A binder for this site had to cover exposed hydrophobic side chains while also accommodating the charged groups, amides and backbone atoms beside them, which are costly to take out of water without a partner. The target was a universal stress protein from Flavobacteriales, possibly a single domain of it, and the binder was a helical miniprotein of 63 residues. Nothing was measured experimentally: all structures and effects on binding were computed predictions.

Target sequence: MKTILIPTDFTADSLSILKNALNSEQDEKVNIILGYGIRLSWSISDLLFHSTKSIIKELEDEEFIEAKEIILNKYRSKINSLRIEFFHGFNQNAFNSFIEGNQIDYSVIPECDDVMDFKHKQGFDIVPFIKKSSLYTETVSYKKEYATATQGSSLFKLLTS

Starting binder sequence: GVRKIIRRFRRRLRKAKRNFEEELEKLFASGDYTDEDIGIIVYDYLVSQLTAVNAFKRELAAQ

In silico complex, binder last:
């Protein structure tokens, strides 16, 4: 069973990458890792003792949670598991260790550069690391929608179209 | 089994150490580096060790 790395910026729009990847994977279930780059601090204590759940709670908003639930329900027959994993490192070797340690088989990335919106000041785009890795990668189209706070149904339209 | 899980963990730790040593050697060979440059390499060594520990814990939980 294959594990797919999908980069996210924790916006509902970024989950269109996951949707498009699942439309490509027709035959068997996959494990999904939503990947996010975040550097907690220079503190070794913070790196070792941070709470993954607390970070997820800080980053997720209601629209992202709703979008994730819609995708899980719609693609239930194609998804074995979905988890969020954080990459904290600076160099490619640390990212290559992240790939191997999570047993990632391939990645699906957005076609265009600089499409992600990292609202958290410590967040960063992992797509450049994915491109420099040895992972097989597929590209998919990705378009941003306007502000999530004023467009509660826009994600639903995107995911059902 | 557990023995294979322990071997993978040890292998990942050795790879992390080798990568750390290689990054330091490359930095020193450049002839132009700061304390911050060294700090980044040390930090990424810790990140790679944490990755190995998390993989070890996941593999144990799956037994």

Round 1 changed the binder's asparagine 19 to glutamine, and computed binding went down sharply. On the first helix, either amide packed against the target's Asn93. The extra methylene may have fitted poorly, but the contacts did not explain so large a loss.

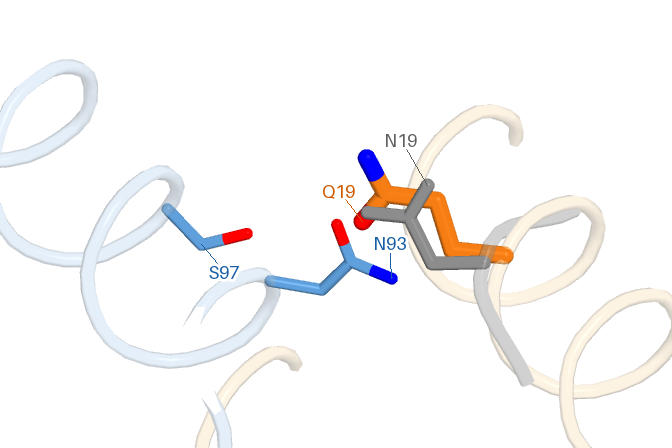
Asparagine 19 to glutamine beside Asn93 and Ser97, with the old side chain gray, the new one orange and target residues blue. Throughout, dashed lines are the polar contacts of just the one model drawn; the discussion ignores those that don't recur across predictions.

Round 2 paired arginine 12 to valine with glycine 39 to glutamine, which was expected to hurt considerably. Valine still touched the target's Glu100 but could not keep arginine's salt bridge, while position 39 only grazed the target's Trp42 before and after. The binder's Arg58 also lost its hydrogen bond to the target's Gly101 backbone. New contacts, including a salt bridge from binder Lys15 to Glu100, apparently did not compensate, though neither substitution could be blamed alone.

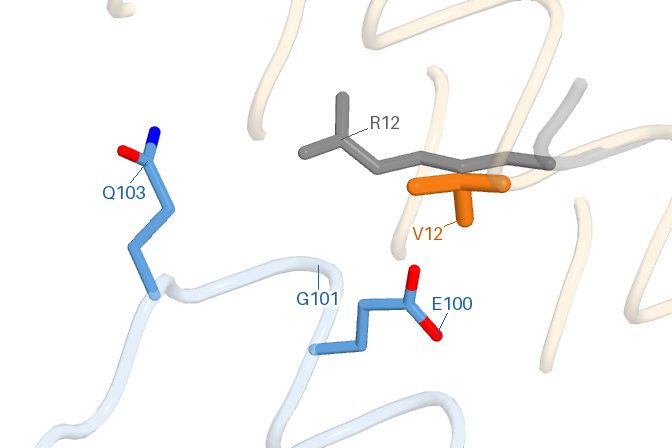
Arginine 12 to valine near the target's Glu100, Gly101 and Gln103.

With tyrosine 43 to leucine in round 3, the modelled interaction got weaker. From the second helix, tyrosine had packed against the target's Trp42, Leu47 and Phe90 and hydrogen-bonded to its Ser41 backbone. Leucine kept only the aromatic neighbours, suggesting that hydrophobicity could not replace the ring's reach and hydroxyl.

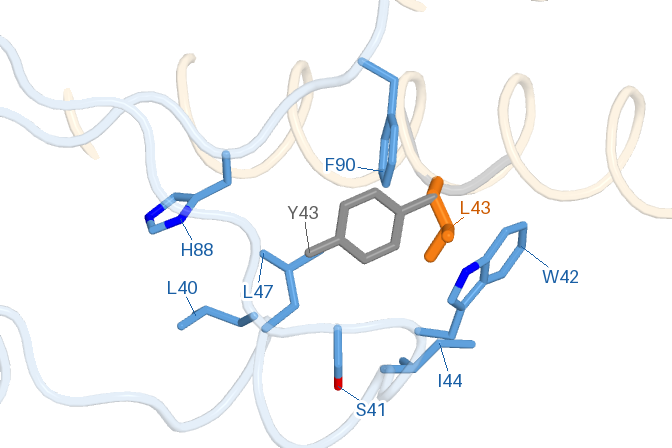
Tyrosine 43 to leucine among the target's Ser41, Trp42, Leu47 and Phe90.

Round 4 combined isoleucine 40 to asparagine with tyrosine 43 to lysine and was expected to reduce affinity. Position 40 kept the target's Phe90 but lost Trp42, and position 43 lost Ser41 and Leu47. Further along the helix, binder Leu46, Val47 and Leu50 lost packing on the target's Ile44 or Leu47. Together, the polar replacements seemed to loosen the hydrophobic face.

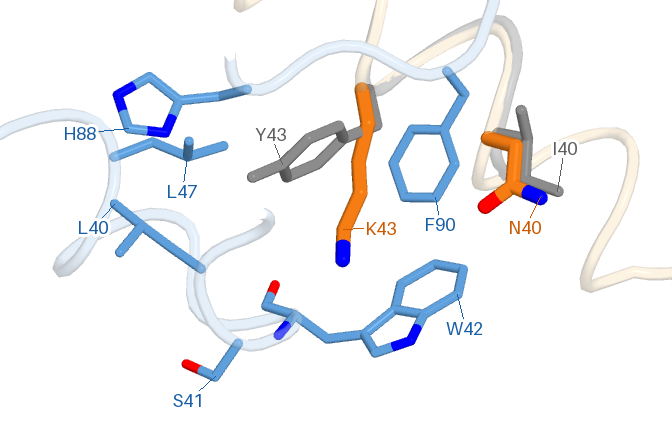
Tyrosine 43 to lysine and isoleucine 40 to asparagine near the target's Trp42, Leu47 and Phe90.

Computed binding went down in round 5, on changing glutamate 36 to arginine. Both side chains lay against the target's Trp42, so the contacts offered no clear reason why reversing the charge was unfavorable.

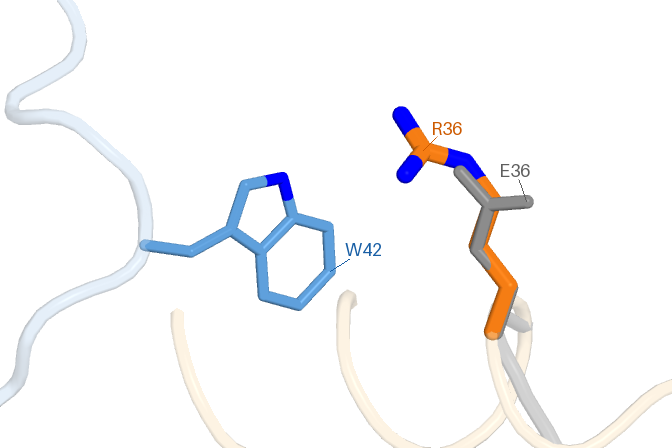
Glutamate 36 to arginine beside the target's Trp42.

In round 6, tyrosine 43 to serine made the modelled interaction much weaker. Serine retained only the target's Phe90, and binder Leu50 lost its contact with target Leu47. A hydroxyl on so short a side chain presumably left the ring's space unfilled.

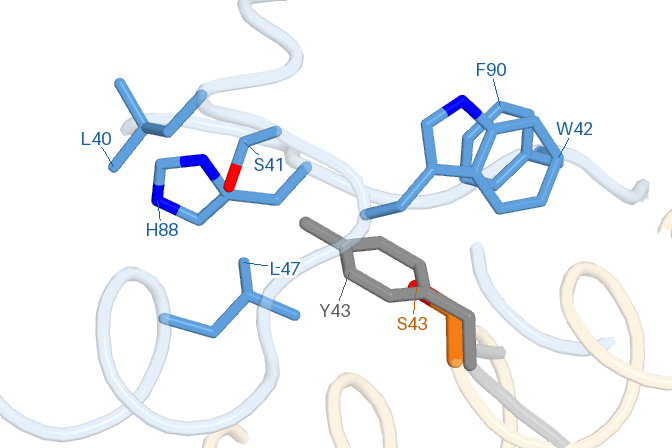
Tyrosine 43 to serine near the target's Ser41, Trp42, Leu47 and Phe90.

Leucine 50 to valine, in round 7, left computed binding essentially unchanged. Valine packed against the target's Leu47 and also Leu48, but binder Val47 lost contact with the former, perhaps an even trade. The substitution was not kept.

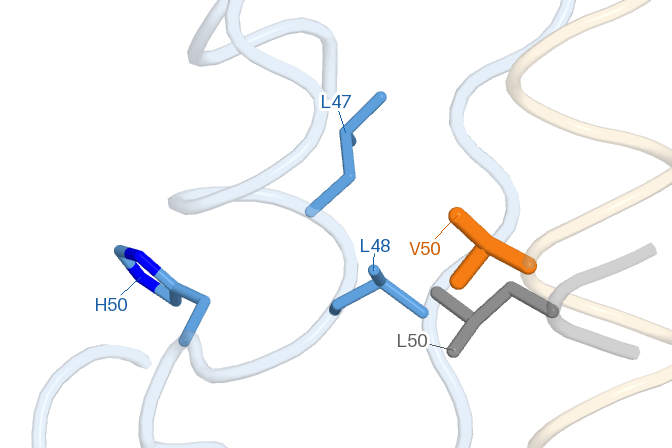
Leucine 50 to valine near the target's Leu47, Leu48 and His50.

Round 8, arginine 58 to lysine, was expected to reduce affinity greatly. Lysine preserved the salt bridge to the target's Glu85 and remained near the like charge of Arg83. It lost the packing on Arg83 and the hydrogen bonds to Asn102 and the Gly101 backbone. Arginine's flat guanidinium, which donates hydrogen bonds in several directions, thus appeared to matter beyond its charge.

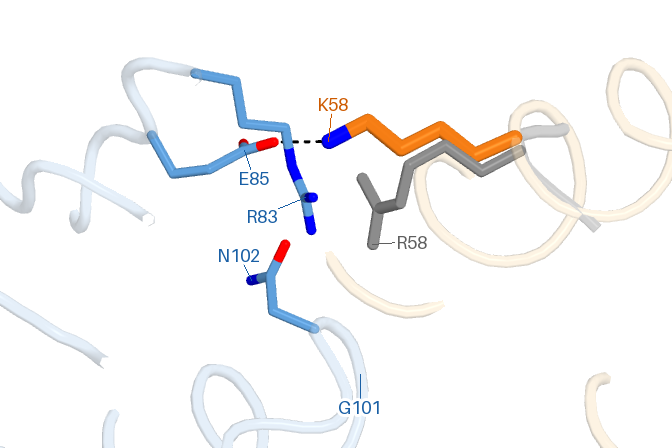
Arginine 58 to lysine among the target's Arg83, Glu85, Gly101 and Asn102.

Round 9 took threonine 51 to arginine, and computed binding fell steeply. Threonine had only brushed the target's Ser97, Phe98 and Gly101. The variant could not be placed reliably on the target, so crowding by the long, charged side chain remained a conjecture.

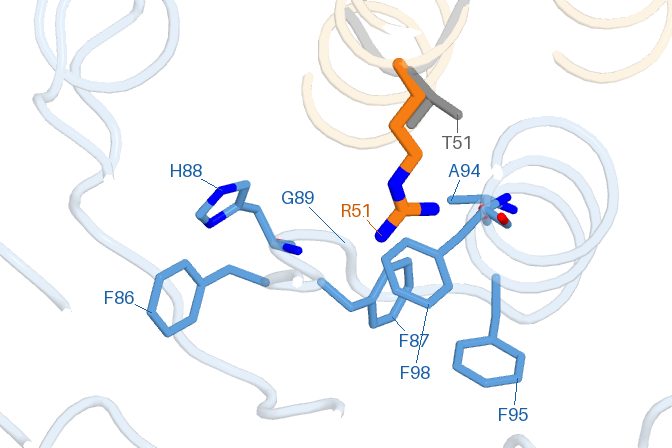
Threonine 51 to arginine, laid onto the earlier design's pose, near the target's His88, Ala94 and Phe98.

For alanine 55 to tyrosine, in round 10, the modelled interaction got far weaker. Alanine had rested on the target's Gly101; tyrosine added packing and a hydrogen bond with Asn102, and binder Tyr43 gained a hydrogen bond to the target's His88 backbone. However, binder Arg12, Tyr43 and Asp44 lost packing on target Glu100, Leu47 and Asn91, respectively. The bulky ring may have shifted a closely seated helix.

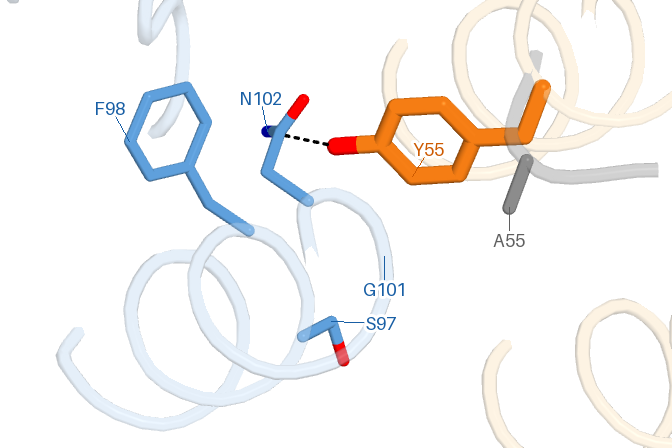
Alanine 55 to tyrosine near the target's Phe98, Gly101 and Asn102.

Round 11 joined arginine 11 to tyrosine with glutamate 59 to aspartate and was expected to hurt badly. Position 11 lost its salt bridge to the target's Glu100, position 59 lost a faint touch on Gln103, and neither found a stable new partner. The salt bridge was the likelier cause, though it was not tested separately.

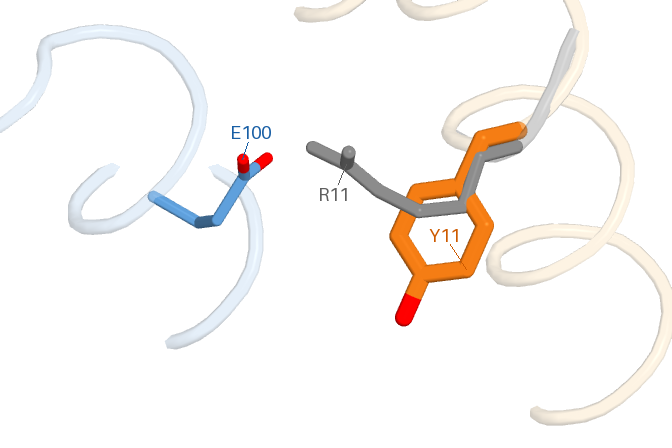
Arginine 11 to tyrosine beside the target's Glu100.

In round 12, isoleucine 40 to glutamate with valine 47 to histidine sent computed binding far down. Isoleucine had packed on the target's Trp42 and Phe90, and valine on its Leu47, His88 and Gly89. No trustworthy arrangement emerged for the variant; burying polar groups at these positions was plausibly too costly.

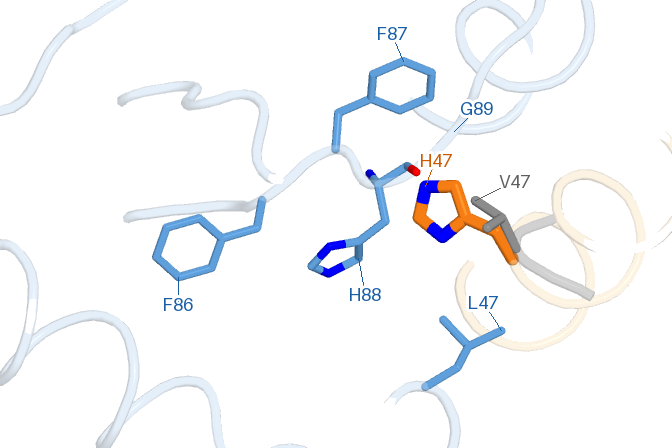
Valine 47 to histidine near the target's Leu47, His88 and Gly89.

Round 13 paired glutamate 23 to aspartate with leucine 46 to phenylalanine, which was expected to enhance affinity. Glutamate's hydrogen bond to the target's Asn93 gave way to glancing contact with Asn91 and Asn93. Phenylalanine packed on the target's Ile44 as leucine had, possibly covering it better, but the gain could not be assigned to either substitution. Both were carried into the new running best.

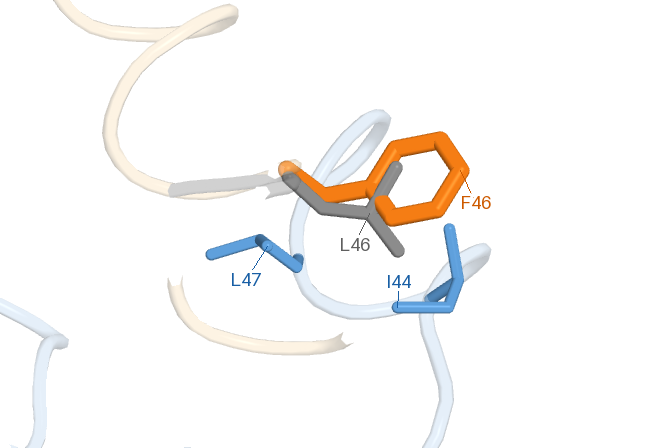
Leucine 46 to phenylalanine near the target's Ile44 and Leu47.

Computed binding went up with glycine 39 to lysine in round 14. Where glycine had hardly reached the target's Trp42, lysine packed against it. Binder Glu36 lost its packing there, while binder Leu50 gained the target's Leu48. Lysine's methylenes suit an indole face, and replacing glycine may also have steadied the helix. This variant became the running best.

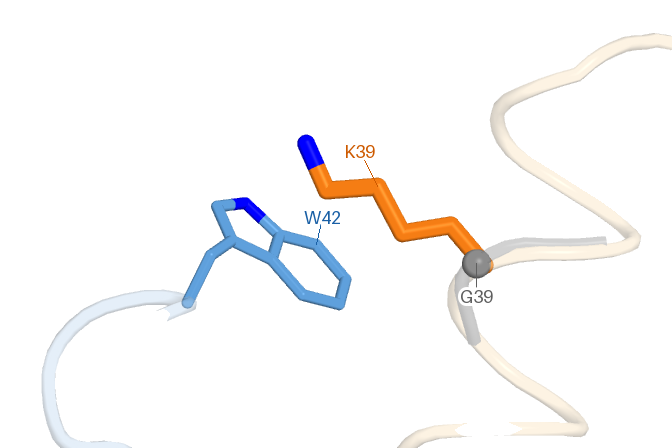
Glycine 39 to lysine beside the target's Trp42.

Round 15 changed aspartate 44 to asparagine, and the modelled interaction weakened drastically. Aspartate had packed against the target's Gly89, Phe90, Asn91 and Ala94, hydrogen-bonding to the Phe90 and Asn91 backbone and the Asn91 side chain. Asparagine lost Gly89 and the hydrogen bonds to Asn91, and binder Lys39, Tyr43 and Leu50 each lost some packing. The loop seemed to need a carboxylate, whose oxygens both accept hydrogen bonds.

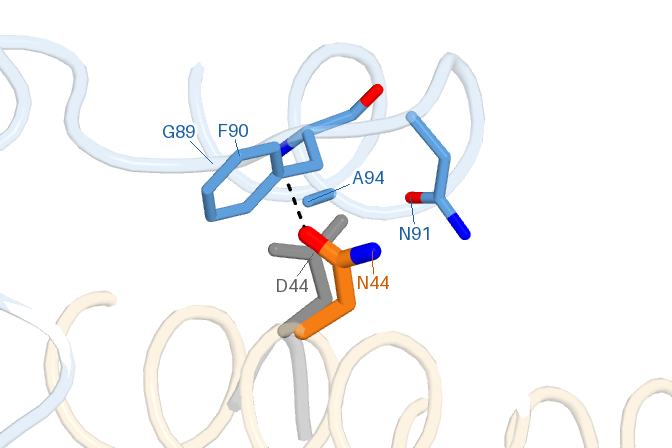
Aspartate 44 to asparagine against the target's Gly89, Phe90, Asn91 and Ala94.

In round 16, arginine 11 to alanine with tyrosine 43 to arginine was expected to hurt. Alanine gave up the salt bridge to the target's Glu100. Arg43 hydrogen-bonded to the target's Ser41 and His88 backbone and kept Trp42, Leu47 and Phe90, but lost Ile44, which tyrosine touched in the running best. Binder Glu36 regained Trp42 as Lys39, Val47 and Leu50 lost packing. Either substitution could have caused the decline.

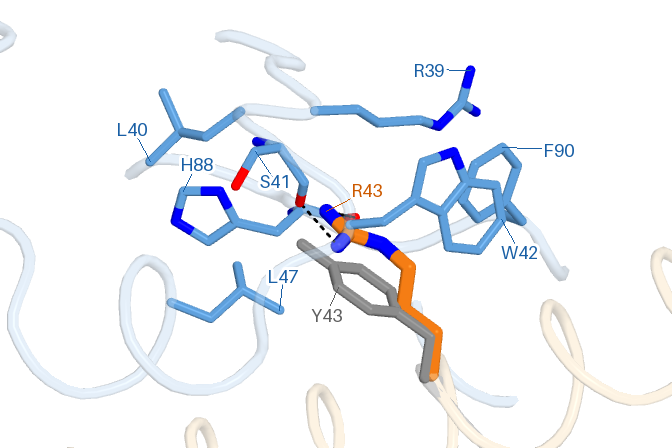
Tyrosine 43 to arginine among the target's Ser41, Trp42, His88 and Phe90.

Glutamate 36 to leucine and leucine 50 to tryptophan, together in round 17, were expected to reduce affinity. Leu36 packed on the target's Trp42, which glutamate now only skimmed. Trp50 kept the target's Leu47 and Leu48 and added His50, His88 and a hydrogen bond to the Leu47 backbone. Binder Arg11, however, lost its salt bridge to target Glu100, hinting that the local gains disturbed the fit elsewhere.

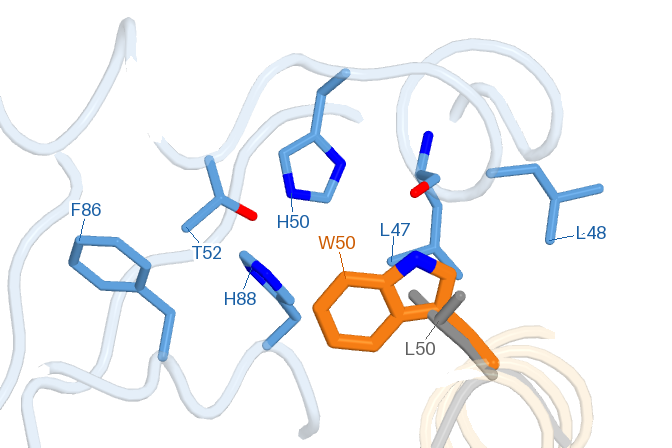
Leucine 50 to tryptophan near the target's Leu47, Leu48, His50 and His88.

Round 18 changed alanine 55 to serine, and computed binding went down. Serine stayed against the target's Gly101 and added a hydrogen bond to its backbone. That bond may not have repaid the cost of desolvating a hydroxyl and losing alanine's helix preference.

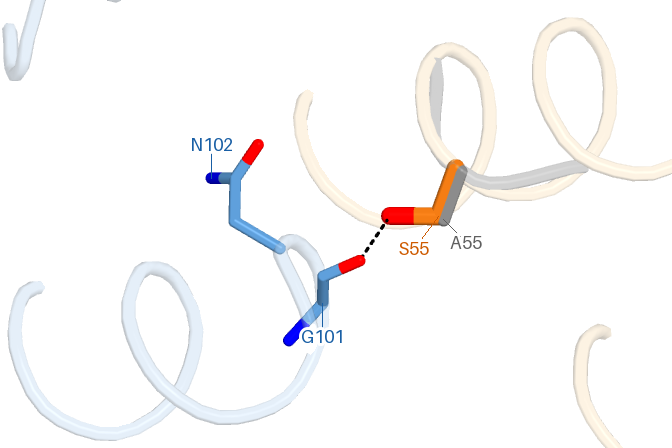
Alanine 55 to serine beside the target's Gly101 and Asn102.

With tyrosine 43 to serine and alanine 55 to tyrosine in round 19, the modelled interaction got much weaker. Tyrosine had covered the target's Trp42, Ile44, Leu47 and Phe90, and alanine its Gly101. The variant's position was too uncertain to read new contacts, but each substitution had already fared poorly alone.

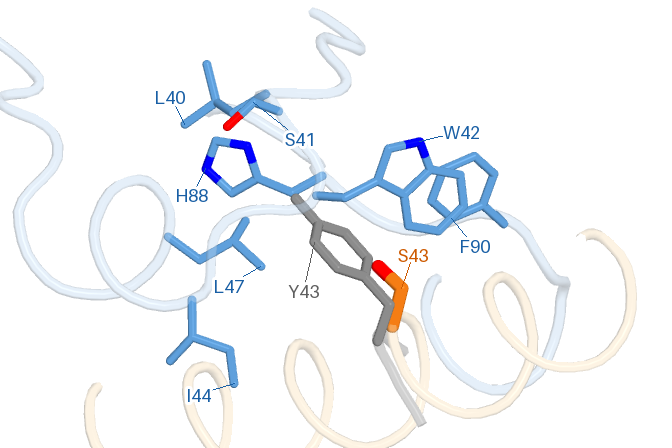
Tyrosine 43 to serine near the target's Trp42, Ile44, Leu47 and Phe90.

The best design overall came from round 14 and carried glutamate 23 to aspartate, glycine 39 to lysine and leucine 46 to phenylalanine. Its predicted binding was far stronger than the starting binder's. Its interface was modelled with confidence, and in this model binder Asp23 did hydrogen-bond to the target's Asn93.

Final binder sequence: GVRKIIRRFRRRLRKAKRNFEEDLEKLFASGDYTDEDIKIIVYDYFVSQLTAVNAFKRELAAQ

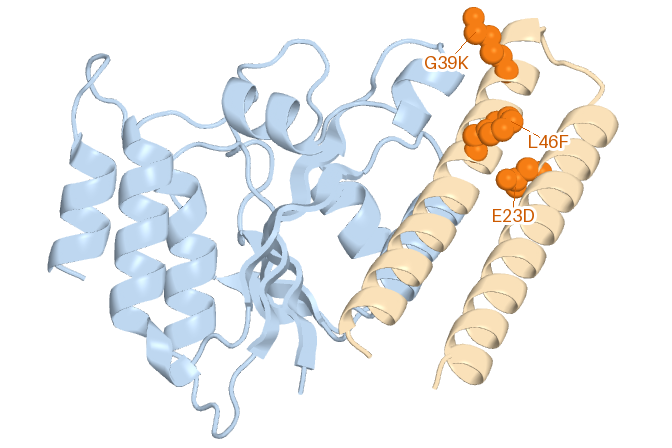
The whole final complex, with the target pale blue, the binder pale orange and the side chains that differ from the start as orange spheres.

The predictions favored a largely hydrophobic second helix over the target's Trp42, Ile44, Leu47, Leu48 and Phe90, built from binder Ile40, Tyr43, Phe46, Val47 and a leucine or valine at 50, with Lys39 lying on the tryptophan. They also favored exact polar partners: binder Asp44 for the target's Phe90–Asn91 loop, Arg58 for its Glu85, Gly101 and Asn102, and Asn19 beside its Asn93. Support for binder Arg11 and Arg12 opposite target Glu100 came only from paired substitutions, as did that for Asp23, Ile40, Phe46 and Val47. The predictions disfavored shrinking Tyr43, putting polar groups at 40 and 47, placing arginine at 36 or 51, and enlarging Ala55, even when that added a hydrogen bond.